The target is a DNA-binding transcriptional regulator of the Lrp family from Rhizobiaceae. Its site combines helix, strand and loop residues, including both ends of the chain, and presents nonpolar and charged side chains to the binder, an antibody Fv.

Target sequence: MKPIFVQLRCKPGKTYEVADAIYKTELVSELYSTSGEWDLLLKVYISDEAEIGRFVNEKIACIPGIERSLTTITFTAF

Starting Fv: VH: QVQLVQSGAEVKKPGASVKVSCKASGYTFTDFEIHWVRQAPGQGLEWMGYIYPDSGKTKYAQNFQDRVTMTRDTSISTAYMELSRLRSDDTAVYYCARTNLLKGSFGFAYWGQGTTVTVSS VL: DIVMSQSPSSLSASVGDRVTITCKSSQSVYDSNIGKFLLAWYQQKPGKSPKLLIYWASKLQSGVPDRFSGSGSGTDFTLTISSLQPEDFATYYCQQQTGYSTFGQGTKLEIK

Co-folded model of the target and the binder:
Amino acid sequence: MKPIFVQLRCKPGKTYEVADAIYKTELVSELYSTSGEWDLLLKVYISDEAEIGRFVNEKIACIPGIERSLTTITFTAF
Amino acid sequence: QVQLVQSGAEVKKPGASVKVSCKASGYTFTDFEIHWVRQAPGQGLEWMGYIYPDSGKTKYAQNFQDRVTMTRDTSISTAYMELSRLRSDDTAVYYCARTNLLKGSFGFAYWGQGTTVTVSS
Amino acid sequence: DIVMSQSPSSLSASVGDRVTITCKSSQSVYDSNIGKFLLAWYQQKPGKSPKLLIYWASKLQSGVPDRFSGSGSGTDFTLTISSLQPEDFATYYCQQQTGYSTFGQGTKLEIK
Repeated sequence: MKPIFVQLRCKPGKTYEVADAIYKTELVSELYSTSGEWDLLLKVYISDEAEIGRFVNEKIACIPGIERSLTTITFTAF
Repeated sequence: QVQLVQSGAEVKKPGASVKVSCKASGYTFTDFEIHWVRQAPGQGLEWMGYIYPDSGKTKYAQNFQDRVTMTRDTSISTAYMELSRLRSDDTAVYYCARTNLLKGSFGFAYWGQGTTVTVSS
Repeated sequence: DIVMSQSPSSLSASVGDRVTITCKSSQSVYDSNIGKFLLAWYQQKPGKSPKLLIYWASKLQSGVPDRFSGSGSGTDFTLTISSLQPEDFATYYCQQQTGYSTFGQGTKLEIK
């Protein structure tokens, strides 16, 4: 398993609906609402056998109400 | 409710193969690794490997690499473990298990009920 | 492969006792990308599937009584039961998950 972070920009008025849908997937270890350019921050542990771009697009970014996403791959936890 | 239901007990002769199934329900089958663990009578737990059902990619424990094949059928949410060239010391209970990633949980939180495989002459 | 060595192989204790079980890995089970020790503890009762108690060396799994705790770092880890209950009769396993996974050989806990 490896961690990634996903930031989401949601359509106006859709942030709670998106957050609820993400929570119900059981894929996300941490979920926060955020200020600024992005509406949600996700910490996701994924299989080492997963292709990250496909995983995010098919399991997360497909959720209705999402405008944009940004995936950050990590290398070392300090 | 996450549930893993395994196929029934098997009796095999040395040199045969066995294929154990693990049907998943209560979650999106393709999203999580399925691990296989066996336990010989009176012995400890032995990890055999895993499959990621979305890609079908696998990782096998070194001592099973030559004899184990893990597959899945995503249309029926079922994982399979096939062990070939059976010998008497392959007599064990075979478990499938899934990780729990919710809120940072790790380890195998969900287990099948186990499948007893007996290899005898 | 990382070898996991548990001690003792078995022990007997009375209800109410504090019990410790140790697990030693042949090399570090720290994952630098995750930032955690990838070490778990399981309870198994006869004829039953294993039950996850502790993950990341010290994090209590949801629904597990708080008399169970885990500690340690590097290669040396312990499972502690602070006040032994009759239902704690079982075999306990540690597991590392740093790629290829391995289990300790188990510790059988008998209640006097």

All structures and binding effects described here are computed, not measured. Numbering is sequential along each chain; binder residues are marked VH or VL, and unmarked numbered residues belong to the target. Each candidate is compared with its parent, the best design so far.

## Candidate 1: VH Phe106Ser

VH Phe106 in CDR-H3 rests against Met1 and Tyr45. The serine variant shows a large loss in predicted affinity. No reliable complex emerges, plausibly because serine cannot replace the ring's nonpolar packing.

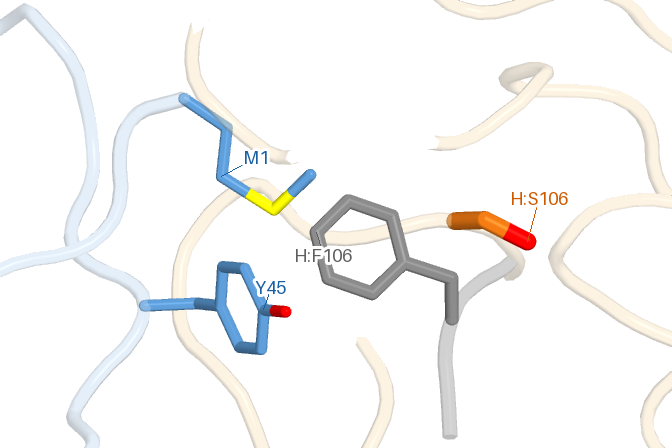
VH Phe106Ser beside Met1 and Tyr45, with the old side chain gray, the new one orange and target residues blue. Each close-up shows one of several predicted models, with close polar atoms joined by dashes; the description keeps to bonds found in a majority of the models.

## Candidate 2: VH Asp31Tyr

VH Asp31 in CDR-H1 contacts Leu27 and forms a salt bridge with Lys59. With tyrosine, the complex is predicted to be more stable, and the mutation is carried forward. Tyrosine contacts both residues, and its broader surface may outweigh losing the salt bridge and the VH Thr30 hydrogen bond to Lys59.

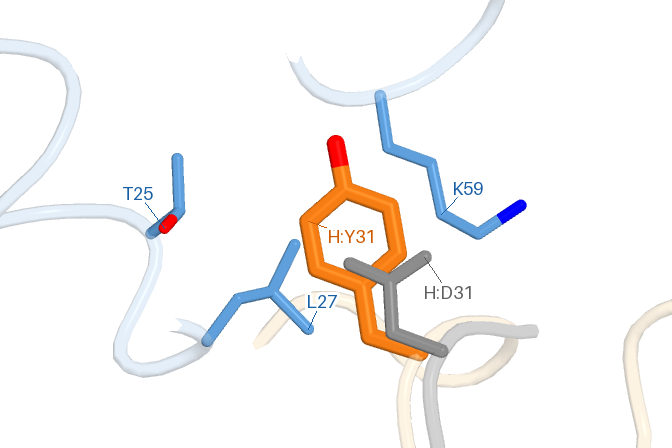
VH Asp31Tyr with Thr25, Leu27 and Lys59.

## Candidate 3: VH Tyr52Asp

VH Tyr52 in CDR-H2 lies against Ser47, Glu49 and Ala50. Predicted affinity worsens sharply with aspartate. The binding geometry is uncertain; removing the ring and placing negative charge near Glu49 may both contribute.

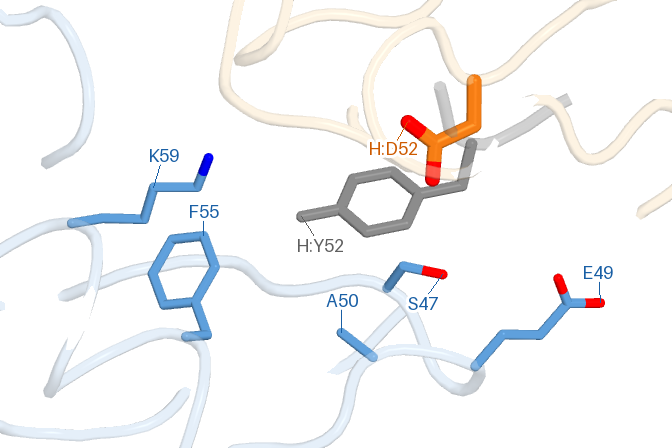
VH Tyr52Asp with Ser47, Glu49 and Ala50.

## Candidate 4: VH Tyr52His

Histidine replaces the same tyrosine over Ser47, Glu49 and Ala50. Computed affinity turns out far lower. The variant cannot be placed reliably, suggesting that a smaller, more polar ring is insufficient.

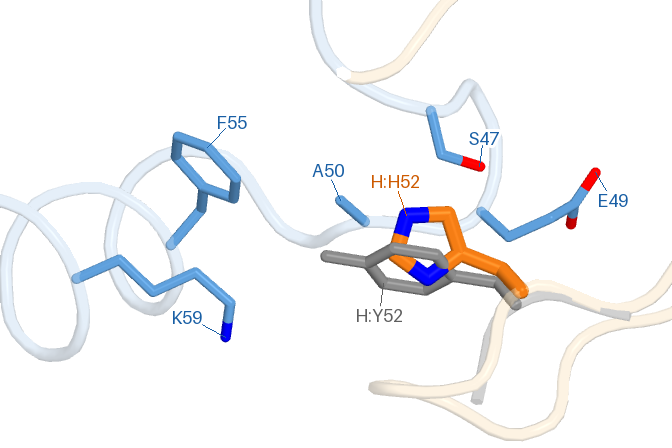
VH Tyr52His laid onto the parent's pose, near Ser47, Glu49 and Ala50.

## Candidate 5: VH Glu33Phe

VH Glu33 in CDR-H1 touches Met1 and hydrogen-bonds to Ser47. The phenylalanine variant is modelled as a severely compromised binder. It has no well-defined bound arrangement, perhaps because the ring adds bulk and cannot keep the hydrogen bond.

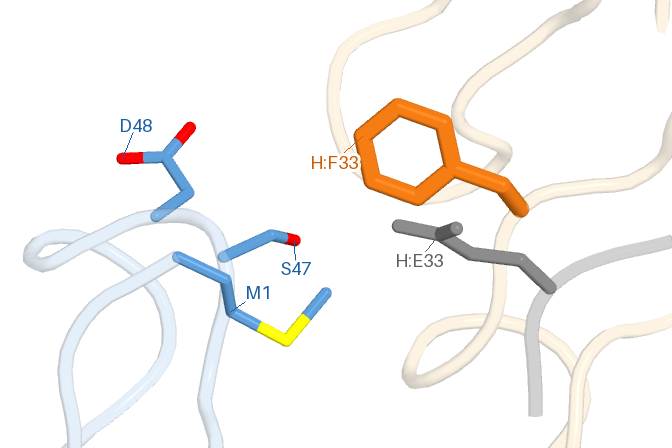
VH Glu33Phe with Met1, Ser47 and Asp48.

## Candidate 6: VH Ser55Asn

VH Ser55 in CDR-H2 only grazes Glu49. Asparagine gives a gain in predicted affinity and is retained. It hydrogen-bonds to the Glu49 backbone, probably helped by its longer reach.

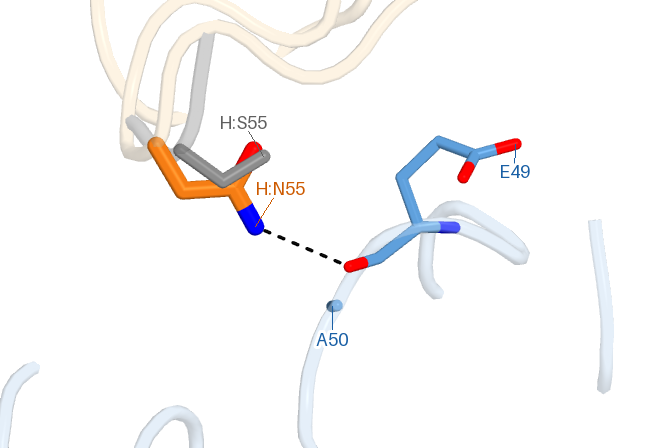
VH Ser55Asn with Glu49 and Ala50.

## Candidate 7: VL Ile34Leu

VL Ile34 in CDR-L1 sits against Pro3 and Tyr45. With leucine, the complex is expected to be less stable. Both contacts persist, but VH Phe32 loses contact with Glu26, so the altered branching may shift how the Fv sits.

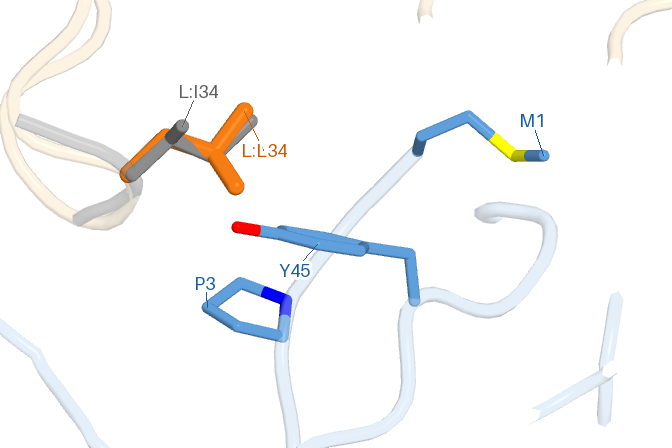
VL Ile34Leu with Met1, Pro3 and Tyr45.

## Candidate 8: VH Thr99Leu

VH Thr99 in CDR-H3 makes marginal contact with Met1. Predicted affinity improves with leucine, and this candidate becomes the parent. Leucine packs against Met1, while VH Leu102 gains contact with Glu26. A longer nonpolar side chain likely complements the methionine better.

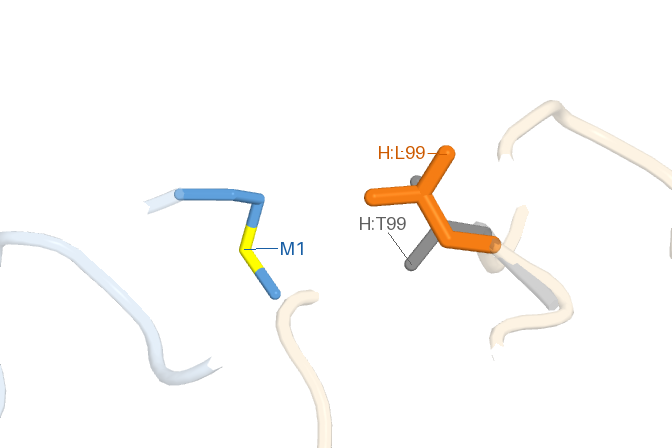
VH Thr99Leu with Met1.

## Candidate 9: VH Asp54Lys

VH Asp54 in CDR-H2 forms a salt bridge with Lys59 but lies near the like-charged Glu58. Computed affinity with lysine turns out lower. Lysine pairs with Glu58 but approaches the positive Arg54. VH Thr28 gains a hydrogen bond to Lys59, and VH Tyr31 trades Thr25 for contacts with Phe55 and Glu58. These gains apparently do not offset the new repulsion and the lost Lys59 bridge.

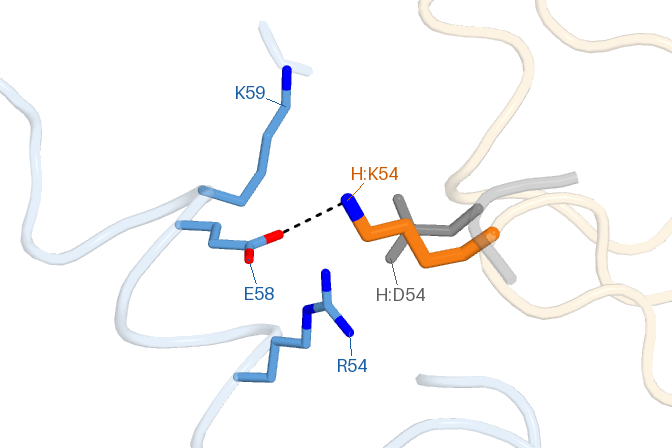
VH Asp54Lys with Arg54, Glu58 and Lys59.

## Candidate 10: VH Leu101Tyr

VH Leu101 in CDR-H3 contacts Met1 and Tyr45. The tyrosine variant is modelled as a weaker binder. It keeps both contacts, and VH Leu102 reaches Leu27, but VH Tyr31 leaves Thr25, and Glu26 loses both VH Phe32 packing and its salt bridge with VH Arg98. The larger ring may displace neighbouring loops.

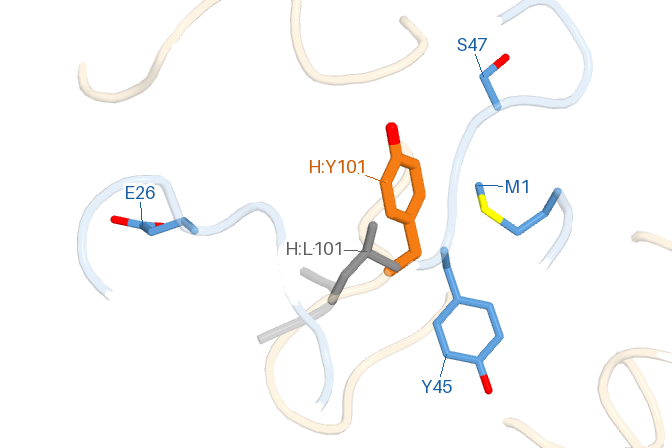
VH Leu101Tyr with Met1, Glu26, Tyr45 and Ser47.

## Candidate 11: VH Asp54Ser

Serine replaces the aspartate that pairs with Lys59 near Glu58. The result is a large loss in predicted affinity. Serine scarcely reaches Lys59. Although VH Lys103 gains packing against Ser29, VH Tyr31 loses Thr25, and VH Phe32 and VH Arg98 lose Glu26. Unlike lysine, serine offers no alternative salt bridge, which may explain its greater cost.

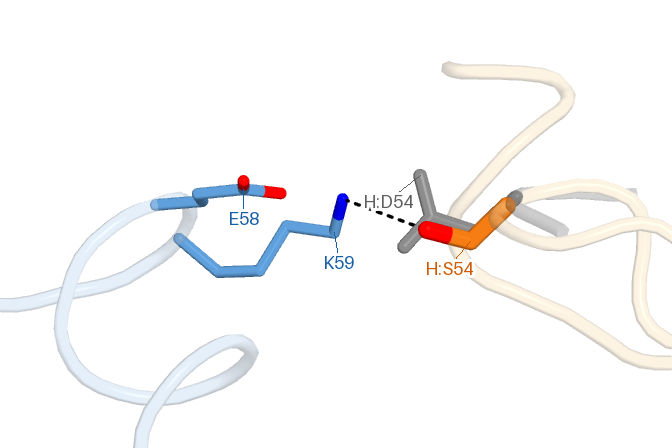
VH Asp54Ser with Glu58 and Lys59.

## Candidate 12: VH Lys103Asp

VH Lys103 in CDR-H3 shares a backbone-to-backbone hydrogen bond with Ser29. With aspartate, the complex is predicted to be less stable. Aspartate still bonds to Ser29 and adds a salt bridge with Lys43 and a hydrogen bond to Tyr45. Repulsion from nearby Glu30 and the loss of VH Leu102 packing against Glu26 may outweigh these additions.

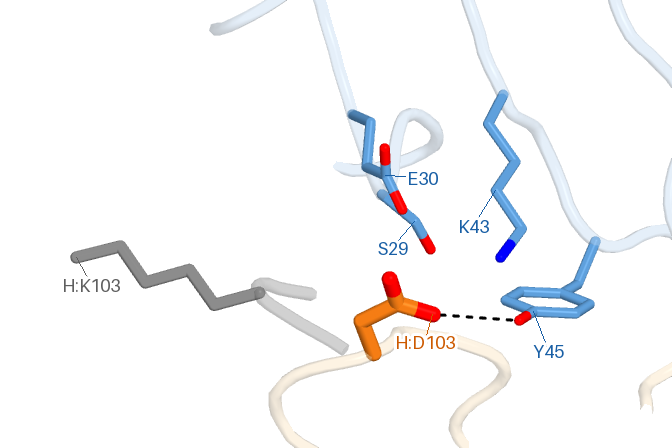
VH Lys103Asp with Ser29, Glu30, Lys43 and Tyr45, the parent laid onto the new pose.

## Candidate 13: VL Ile34Leu

Leucine again replaces the isoleucine against Pro3 and Tyr45, now in a parent carrying VH Thr99Leu. Predicted affinity worsens. Leucine keeps both partners and adds Met1, so the contacts do not explain the decline.

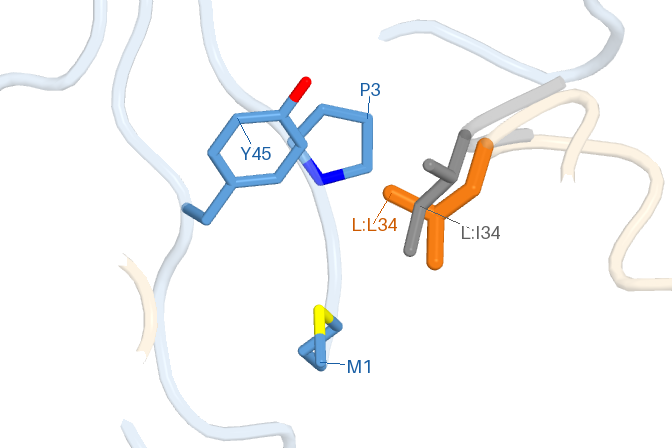
VL Ile34Leu beside Met1, Pro3 and Tyr45.

## Candidate 14: VL Ile34Val

Valine shortens the same side chain at Pro3 and Tyr45. Computed affinity turns out essentially unchanged, and the parent stays. Valine contacts only Tyr45, suggesting that the β-branching it shares with isoleucine matters more than reaching Pro3.

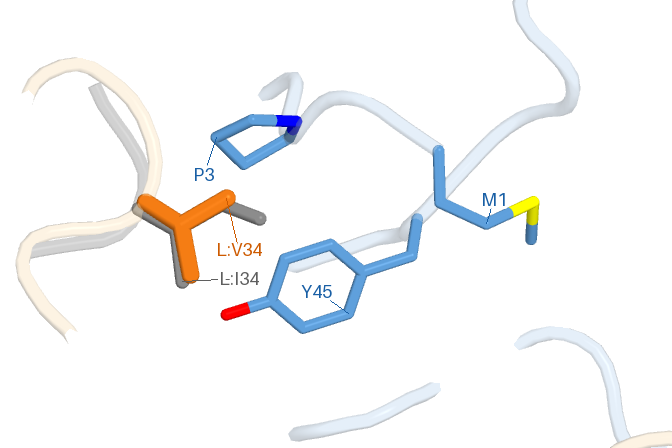
VL Ile34Val with Met1, Pro3 and Tyr45.

## Candidate 15: VH Tyr52Ile

Isoleucine replaces the ring covering Ser47, Glu49 and Ala50. This variant is modelled as a much poorer binder. Only the Glu49 contact remains at this position, and VH Tyr50 loses its hydrogen bond to Glu49. Nonpolar character alone seems unable to replace the broad ring.

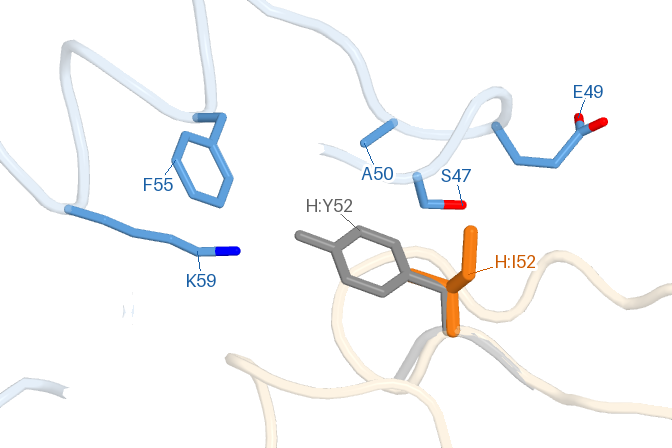
VH Tyr52Ile with Ser47, Glu49 and Ala50.

## Candidate 16: VH Tyr52Arg

Arginine takes the tyrosine's place at Ser47, Glu49 and Ala50. The variant shows a large loss in predicted affinity. No dependable pose is obtained, suggesting that a charge complementary to Glu49 cannot substitute for tyrosine's shape.

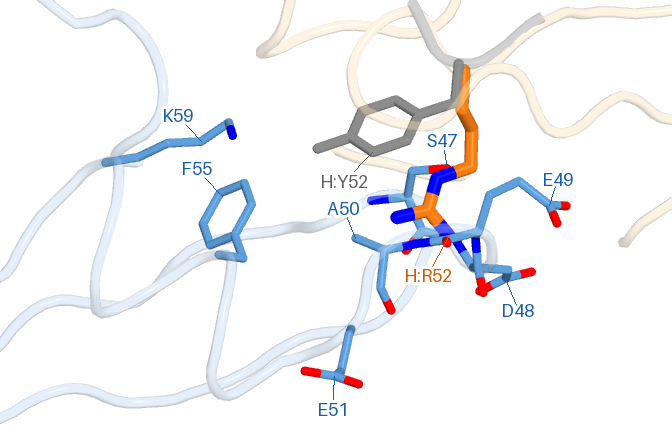
VH Tyr52Arg laid onto the parent's pose, near Ser47, Asp48, Glu49, Ala50 and Glu51.

## Candidate 17: VH Leu102Asn

VH Leu102 in CDR-H3 touches Tyr23 and Glu26. With asparagine, the complex is expected to be about as stable as before, and the parent stays. Asparagine keeps only Glu26, while a new backbone hydrogen bond between VH Lys103 and Val28 may compensate.

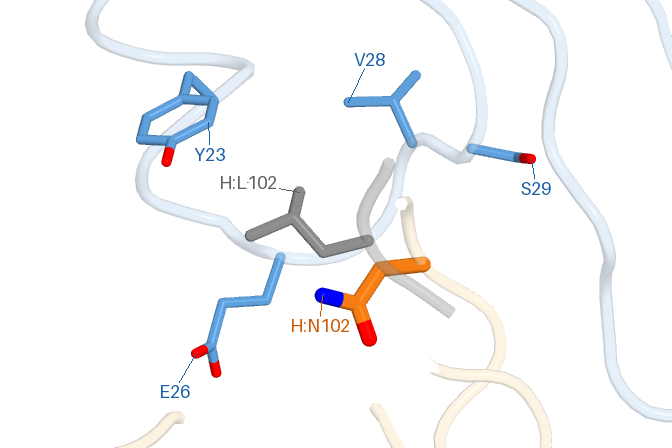
VH Leu102Asn with Tyr23, Glu26, Val28 and Ser29.

## The resulting design

The best design carries VH Asp31Tyr/Ser55Asn/Thr99Leu and is predicted to bind far better than the starting Fv, with a confidently modelled interface.

Final Fv: VH: QVQLVQSGAEVKKPGASVKVSCKASGYTFTYFEIHWVRQAPGQGLEWMGYIYPDNGKTKYAQNFQDRVTMTRDTSISTAYMELSRLRSDDTAVYYCARLNLLKGSFGFAYWGQGTTVTVSS VL: DIVMSQSPSSLSASVGDRVTITCKSSQSVYDSNIGKFLLAWYQQKPGKSPKLLIYWASKLQSGVPDRFSGSGSGTDFTLTISSLQPEDFATYYCQQQTGYSTFGQGTKLEIK

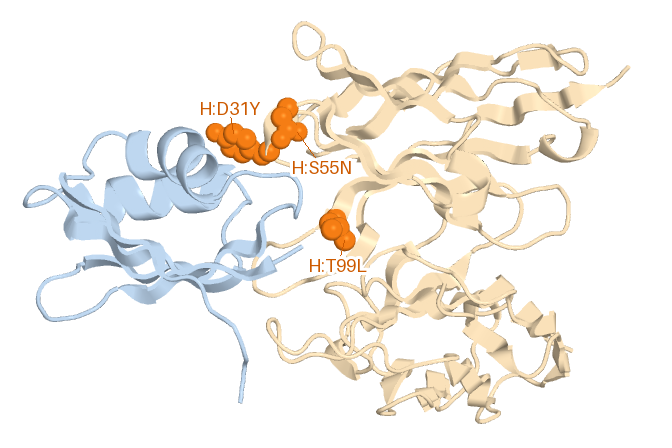
The final complex, with the target pale blue, the binder pale orange and side chains that differ from the start as orange spheres.

## What the predictions favor

Around Met1 and Tyr45, the predictions favor well-fitted nonpolar side chains: VH Leu99, VH Leu101, VH Phe106, and isoleucine or valine at VL position 34. Along the loop from Ser47 to Ala50, they favor the ring of VH Tyr52, flanked by hydrogen bonds from VH Glu33 and VH Asn55. Near Leu27 and Lys59, they favor aromatic packing from VH Tyr31 and an acidic side chain at VH position 54. VH position 102 accepts leucine or asparagine. VH Tyr50, VH Arg98, VL Asn33 and VL Trp56 also contact the target, but their preferences are untested.

The largest predicted penalties come from replacing VH Tyr52, putting serine at VH position 54 or 106, or putting phenylalanine at VH position 33. VH Asp54Lys, VH Leu101Tyr, VH Lys103Asp and VL Ile34Leu are also disfavored. Added contacts appear to help only when they suit the neighbouring charges and the shape of the site.